A phenylalanine sits in the middle of this site on the DUF1476 domain-containing protein from Alphaproteobacteria, with alanines to one side, leucines and an isoleucine to the other, and charged residues around the rim.

Target sequence: MSTFNDREDAFEAKYAHDEALKFKAQARRNKALALWAADKLGLTGADVDAYALALIEADLEEGGDQDVFRKLKADFEAKGVDVSEHRIRRTMDELLEEAVKSLKSQA

The starting design was a helical minibinder of 80 residues: SEFERLRREFHRLLAMALEAIDNSDHPFLEAEAINLFKEIHRIIREIIEAGDPDDEEKLRRIAELLEELAETIEKIEASQ

Predicted starting complex, target first:
Amino acid sequence: MSTFNDREDAFEAKYAHDEALKFKAQARRNKALALWAADKLGLTGADVDAYALALIEADLEEGGDQDVFRKLKADFEAKGVDVSEHRIRRTMDELLEEAVKSLKSQA
Amino acid sequence: SEFERLRREFHRLLAMALEAIDNSDHPFLEAEAINLFKEIHRIIREIIEAGDPDDEEKLRRIAELLEELAETIEKIEASQ
Repeated sequence: MSTFNDREDAFEAKYAHDEALKFKAQARRNKALALWAADKLGLTGADVDAYALALIEADLEEGGDQDVFRKLKADFEAKGVDVSEHRIRRTMDELLEEAVKSLKSQA
Repeated sequence: SEFERLRREFHRLLAMALEAIDNSDHPFLEAEAINLFKEIHRIIREIIEAGDPDDEEKLRRIAELLEELAETIEKIEASQ
């Protein structure tokens, strides 16, 4: 009993920990993305915070990263901002890597 | 509208939860909050896609989930 129950409890704890850590990294990434995009979109103050929340909400979709990418691309196109798909994807990857490193240094 | 009020409340609670979770070390409470985010967002999507912002059953469900989210945020904040 104890060995099997210990394994199930450890799995549930690890799953919850990994899910929370992933969400924290994505949230930090999306806040950084919002700051990066805000300069290009002409957003300031509370509008930057609102944009960060919108990116985080897009990340809640089943497509996750793809929905964030599509929102950034659509918003840049609507404002006539010339940013390539490659640049958007690279920035998303770099900021996620930085967010993960930041969270690991806190552990 | 009630739908718009509930969306604003969701965004307010989401902002509060993000701050609480970022500095938290309570994975089960954090995962609970995250699941509530996803469920609330999903129902909001369903209302928008159906074009029925007066769907009383879905609005009542969102209100219930927002209450649960607020309680979960309080638990996370109290544990810090």

Every structure and binding effect described here was computed, not measured.

At the start, binder Leu18 and Ile21 from helix 1 and Ile34 and Phe37 from helix 2 surrounded that phenylalanine, target Phe23. Helix 2 ran from the target's Ala13, Ala16 and Ala20 across to its Glu57, Leu60 and Glu61. Each trial mutated the best binder so far, which I call the reference, and was compared with it.

## Trial 1: Glu30 to Ile

The mutation Glu30 to Ile gave a better binder, according to the prediction. On helix 2, the glutamate had rested against target Ala20 and formed a salt bridge with target Lys24. Isoleucine kept only the alanine contact, and binder Ala31 came away from target Ala16. I infer that a nonpolar cover for the alanine's methyl group was worth more than the ion pair, since a carboxylate is costly to shield from water. This variant became the reference.

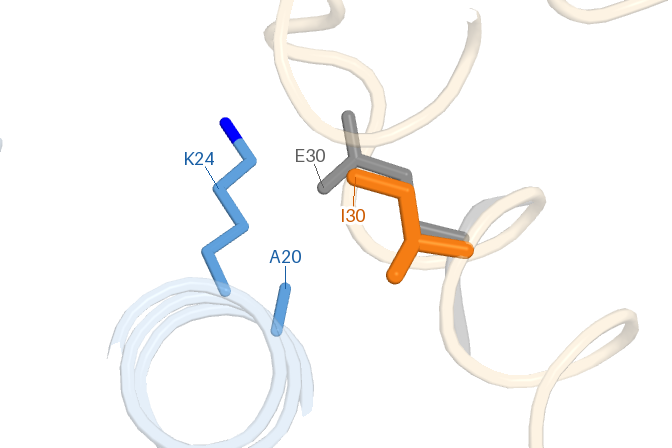
Glu30 to Ile beside target Ala20 and Lys24, with the old side chain in gray, the new one in orange and target residues in blue. Throughout, dashed lines are the polar contacts of just the one model drawn; some don't hold up in repeat predictions, and the text doesn't count them.

## Trial 2: His11 to Tyr

With His11 to Tyr, the binder ranked alongside the reference in predicted binding. The histidine, on helix 1, had made a hydrogen bond to target Glu57. Tyrosine, another ring able to donate one, kept that bond and also leaned on the glutamate, to no evident benefit. His11 stayed.

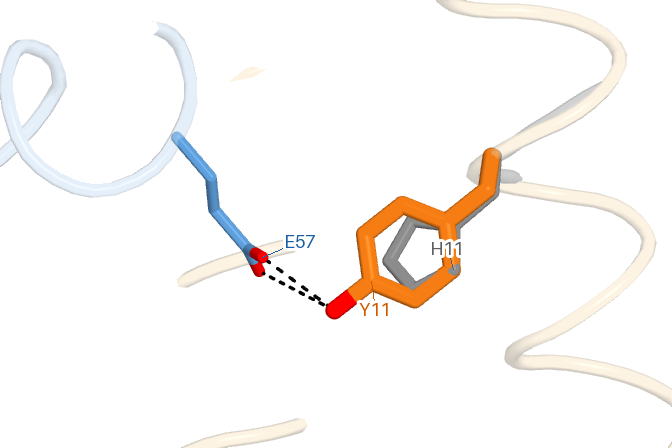
His11 to Tyr, with target Glu57.

## Trial 3: Arg45 to Gln and Glu68 to Gln

The computed consequence of Arg45 to Gln with Glu68 to Gln was preserved binding. Binder Arg45, on helix 2, had lain against the target's loop residue Glu61 in a salt bridge, whereas glutamine only grazed it. Position 68, on helix 3, had no lasting contact with the target in either form. The salt bridge looked dispensable, as ion pairs open to water often are. Neither mutation was kept.

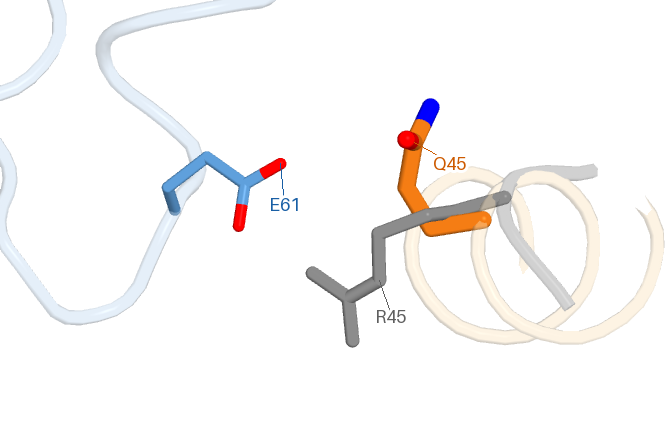
Arg45 to Gln, with target Glu61.

## Trial 4: Glu19 to Gln and Lys38 to Phe

Carrying Glu19 to Gln and Lys38 to Phe, the binder was impaired in predicted binding. Its Glu19, on helix 1, had brushed target Lys31, and glutamine lost even that. On helix 2, phenylalanine lay against target Leu60, as the lysine had in the reference.

These small contact changes hardly explain the loss. Both mutations removed charges that may have complemented the target, whose own Glu19 had paired with binder Lys38 in the starting design, but neither was tested alone. Both were dropped.

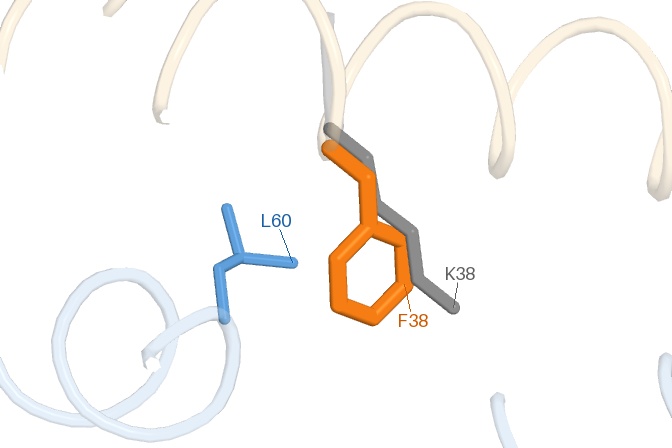
Lys38 to Phe, with target Leu60.

## Trial 5: Phe28 to Ile

From what the model said, Phe28 to Ile likely had no effect on binding. Near the start of helix 2, the ring had spread over target Glu12, Ala13 and Ala16, while the shorter isoleucine scarcely reached the last of these. Covering this outer edge apparently contributed little. The reference stood.

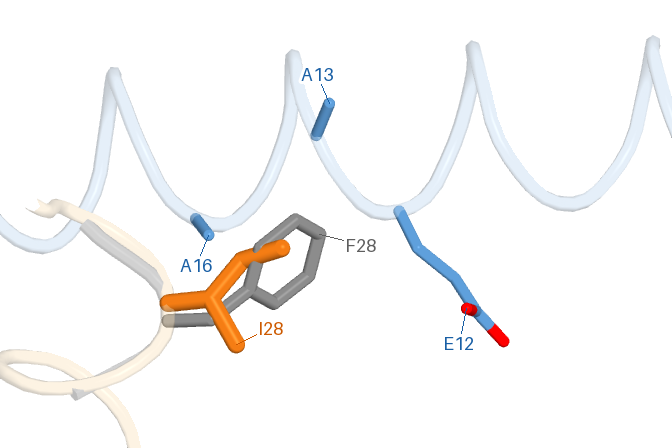
Phe28 to Ile, with target Glu12, Ala13 and Ala16.

## Trial 6: Phe37 to Leu

Once Phe37 to Leu was made, recognition of the target was predicted to improve. This helix 2 phenylalanine had touched both target Phe23 and Leu60, and leucine touched only the latter. A lost contact does not explain a gain, though the rigid ring may have crowded the centre of the interface, where a smaller, still hydrophobic side chain could settle more easily. Leu37 joined Ile30 in the reference.

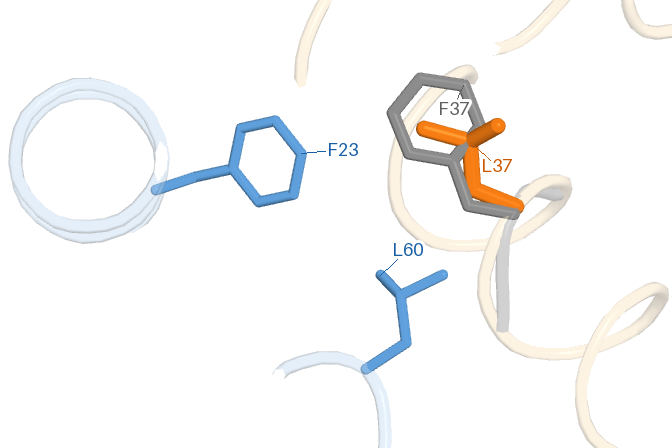
Phe37 to Leu, with target Phe23 and Leu60.

## Trial 7: Leu18 to Val and Ala31 to Leu

Leu18 to Val together with Ala31 to Leu made what was computed to be a better binder. On helix 1, valine held the same target partners as leucine, Phe23 and Ile56. On helix 2, Ala31 had lacked a stable contact, whereas leucine reached target Tyr15, Ala16 and Glu19. Elsewhere, binder Leu37 now met target Phe23, binder Leu14 met target Glu57, and binder Glu19 formed a salt bridge with target Lys31.

Filling a gap on one helix while trimming the other may have seated both more snugly, although the credit cannot be divided. Both mutations were carried forward.

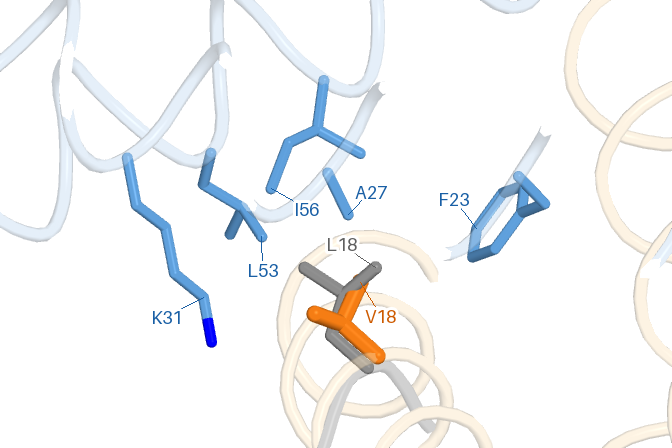
Leu18 to Val, with target Phe23, Ala27, Lys31, Leu53 and Ile56.

## Trial 8: Ala15 to Ile and Ser24 to Thr

With Ala15 to Ile and Ser24 to Thr, predicted binding was level with the reference. Isoleucine on helix 1 sat against target Leu53, as alanine had. In the binder's loop, threonine retained the hydrogen bond to target Lys24, a backbone interaction that need not depend on the side chain. Binder His11 and Leu14 gained contacts with target Leu53 and Ile56, respectively, without apparent reward. Neither mutation was retained.

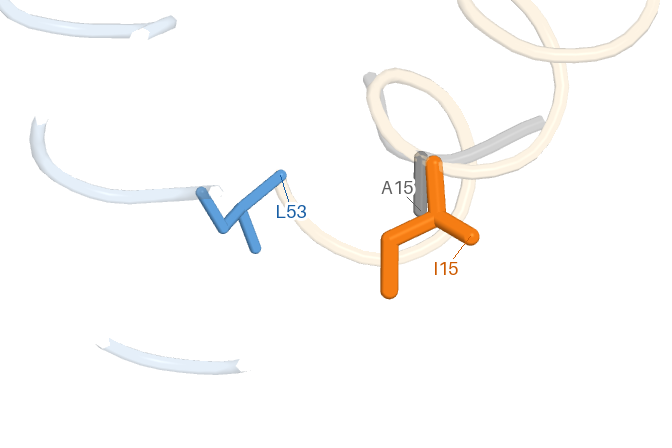
Ala15 to Ile, with target Leu53.

## Trial 9: Ile21 to Trp and Phe28 to Tyr

The modelled consequence of Ile21 to Trp with Phe28 to Tyr was weakened binding. Ile21, on helix 1, had touched target Phe23 and Lys24, but tryptophan kept only the lysine. Binder Val18 and Leu37 also lost target Phe23, although binder Lys38 moved against it and target Leu60. The new tyrosine stayed on target Ala16, trading the ring's other packing for a hydrogen bond to the backbone of target Ala13.

I suspect the bulky indole disrupted the central cluster, since position 28 had already tolerated a change, but the pair leaves that unproven. The reference was unchanged.

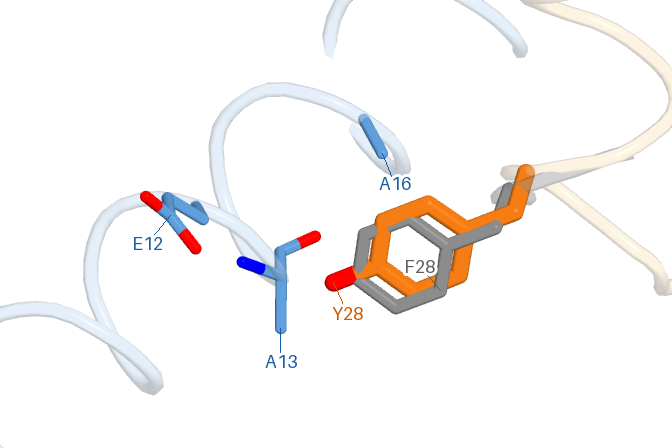
Phe28 to Tyr, with target Glu12, Ala13 and Ala16.

## Trial 10: Ala15 to Ser and Arg45 to Glu

Carrying Ala15 to Ser and Arg45 to Glu, the binder was unchanged in predicted binding. Serine, small like alanine, still touched target Leu53. The charge reversal removed the salt bridge to target Glu61 and put a carboxylate near target Glu57, while binder Lys38 picked up target Leu60. Water may have screened the repulsion at this edge. Both mutations were set aside.

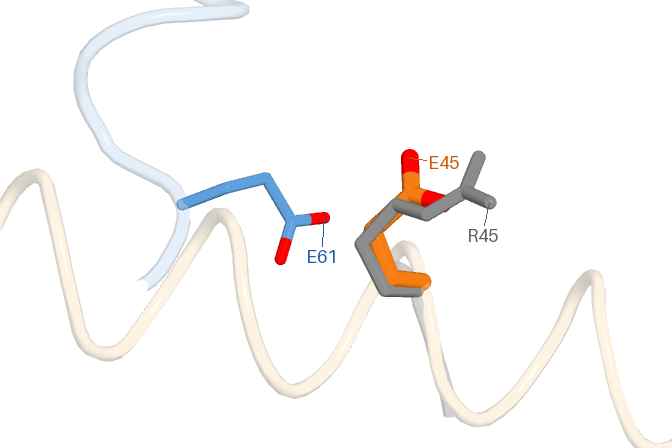
Arg45 to Glu, with target Glu61.

## Trial 11: Pro27 to Ser

By the model's account, Pro27 to Ser probably left binding as it was. Both residues rested on target Ala16, and binder Lys38 again gained target Leu60. Proline and serine each sit comfortably at the beginning of a helix, which may be why helix 2 accepted either. Pro27 remained.

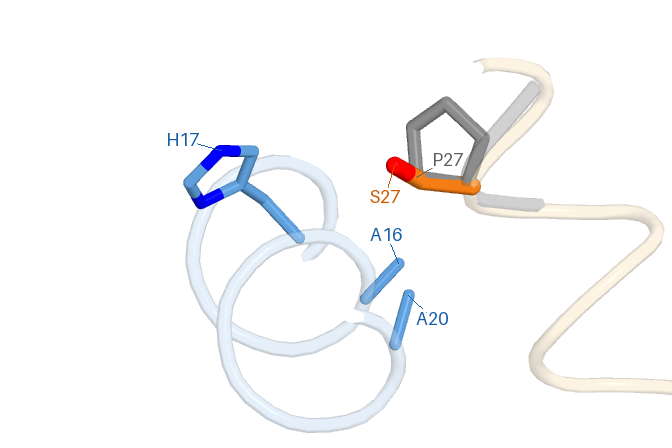
Pro27 to Ser, with target Ala16, His17 and Ala20.

## Trial 12: Leu14 to Trp and Leu31 to His

When Leu14 to Trp and Leu31 to His were made, predicted recognition of the target deteriorated sharply. Leu14, on helix 1, had lain against target Leu53 and Glu57. Tryptophan left the former and spread across target Ile56, Glu57 and Leu60. Binder Leu37 and His41 both lost target Leu60, and binder Phe10 lost its contact with target Glu57. Histidine at position 31 gave up target Tyr15 and Ala16 but stayed against target Glu19 and hydrogen-bonded to it. Binder Ile34 also came to touch that glutamate.

The indole plausibly displaced its neighbours, while the polar histidine uncovered a nonpolar patch. Either or both could have caused the large loss, and neither was kept.

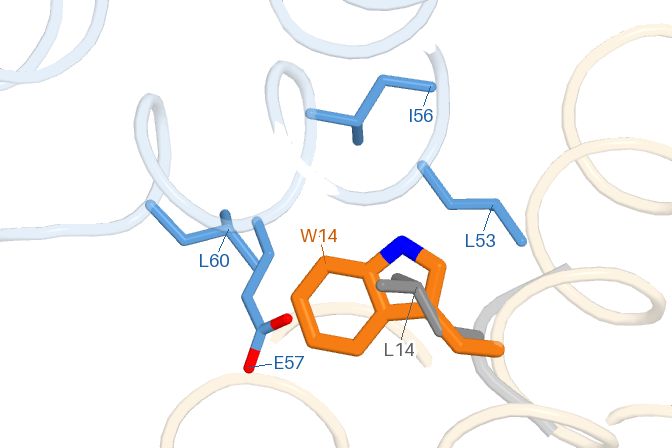
Leu14 to Trp, with target Leu53, Ile56, Glu57 and Leu60.

## Trial 13: Phe28 to Arg

Phe28 to Arg was computed to be a neutral change. Arginine left the ring's packing on target Ala13 and Ala16, remained against target Glu12 with a new salt bridge, and hydrogen-bonded to the backbone of target Asp9. Binder Lys38 also reached target Leu60. Since isoleucine had done as well with hardly any contact, I take neither set of interactions to be worth much. Phe28 stayed.

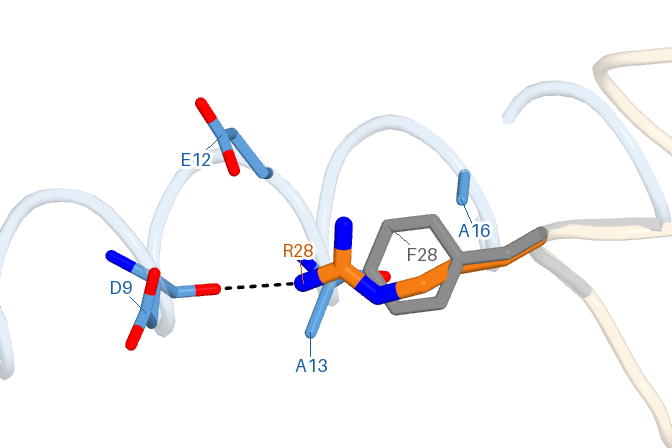
Phe28 to Arg, with target Asp9, Glu12, Ala13 and Ala16.

## Trial 14: Ile30 to Leu

With Ile30 to Leu, the binder was expected to bind about as well as the reference. Both isomers covered target Ala20, which suggests that the earlier gain over glutamate came from nonpolar character more than from a particular branching. Ile30 was retained.

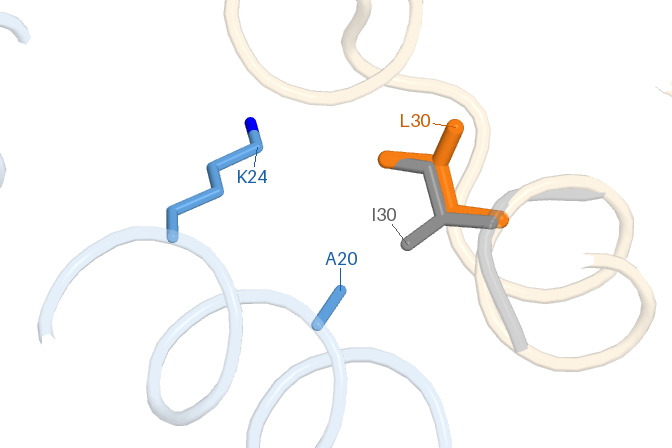
Ile30 to Leu, with target Ala20 and Lys24.

## Trial 15: Arg45 to Asn

The result of Arg45 to Asn was preserved binding, as modelled. A hydrogen bond from the short amide to target Glu61 replaced the arginine's packing and salt bridge. This single mutation supported what the paired ones had implied, that the position needed no positive charge. The reference kept Arg45.

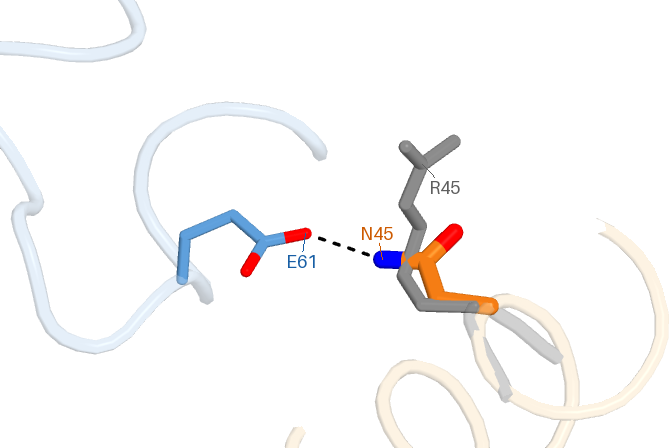
Arg45 to Asn, with target Glu61.

## Trial 16: His11 to Phe

Carrying His11 to Phe, the binder matched the reference in computed binding. Phenylalanine could not keep the hydrogen bond to target Glu57 and instead lay against that residue and target Leu53, while binder Lys38 touched target Leu60. Either the bond mattered little or the packing made up for it. The mutation was not taken forward.

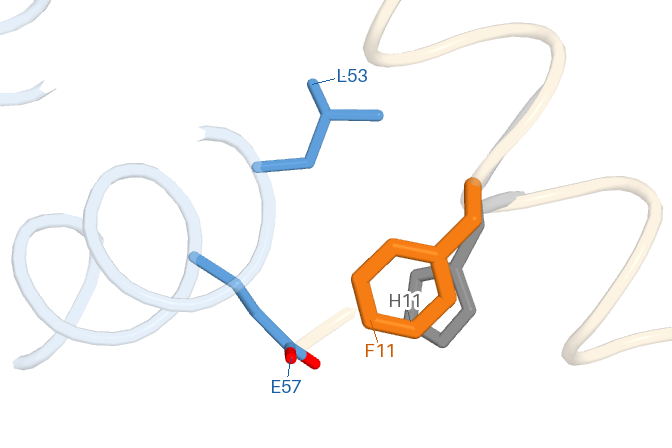
His11 to Phe, with target Leu53 and Glu57.

## Trial 17: Phe10 to Tyr

The model indicated that Phe10 to Tyr likely made no difference to binding. Either ring reached from helix 1 to rest on target Glu57, and the added hydroxyl found no hydrogen-bonding partner on the target. Phe10 remained.

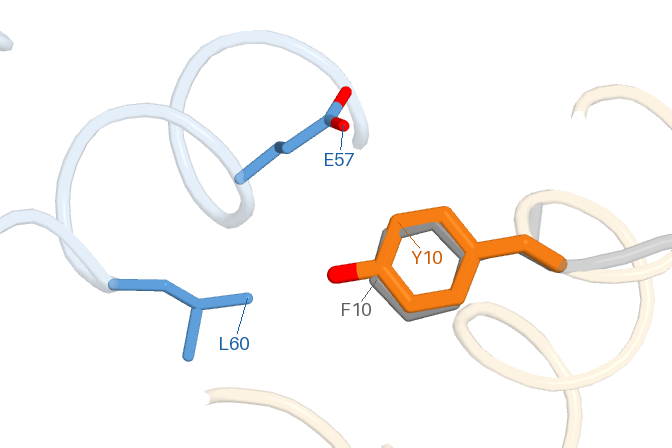
Phe10 to Tyr, with target Glu57 and Leu60.

## The final design and what the target wants

The best design was the one from trial 7, carrying Leu18 to Val, Glu30 to Ile, Ala31 to Leu and Phe37 to Leu. It ranked far above the start in predicted binding, and its interface was modelled with confidence.

Final sequence: SEFERLRREFHRLLAMAVEAIDNSDHPFLILEAINLLKEIHRIIREIIEAGDPDDEEKLRRIAELLEELAETIEKIEASQ

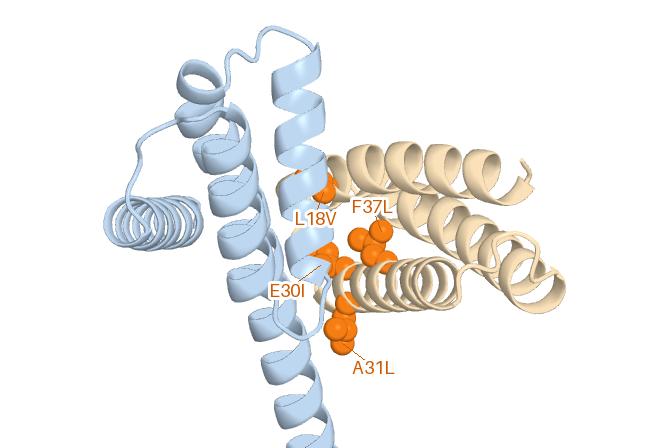
The whole final complex, with the target in pale blue, the binder in pale orange and the side chains that differ from the start as orange spheres.

The predictions favored a face of medium-sized aliphatic side chains. Binder Val18, Ile21, Ile34 and Leu37 enclosed target Phe23, with leucine preferred to phenylalanine at 37, and binder Leu14 extended that surface to target Leu53. Over target Ala20, position 30 did well with isoleucine or leucine. Leucine at 31 covered target Tyr15 and Ala16, though its benefit was seen only together with valine at 18.

Around this core, binder His41 hydrogen-bonded to target Glu57 and Glu61, and binder Glu19 and Asp22 paired with target Lys31 and Arg28, respectively. These are reasonable to keep, but none was tested alone. Binder positions 10, 11, 15, 24, 27, 28 and 45 accepted substitutions without predicted gain, even where contacts were added.

The combinations to avoid were those with tryptophan at binder position 14 or 21, the first of which also put polar histidine at 31, and the joint removal of the charges at 19 and 38. Overall, the predictions favored close, uncrowded nonpolar packing around target Phe23 and over its neighbouring alanines.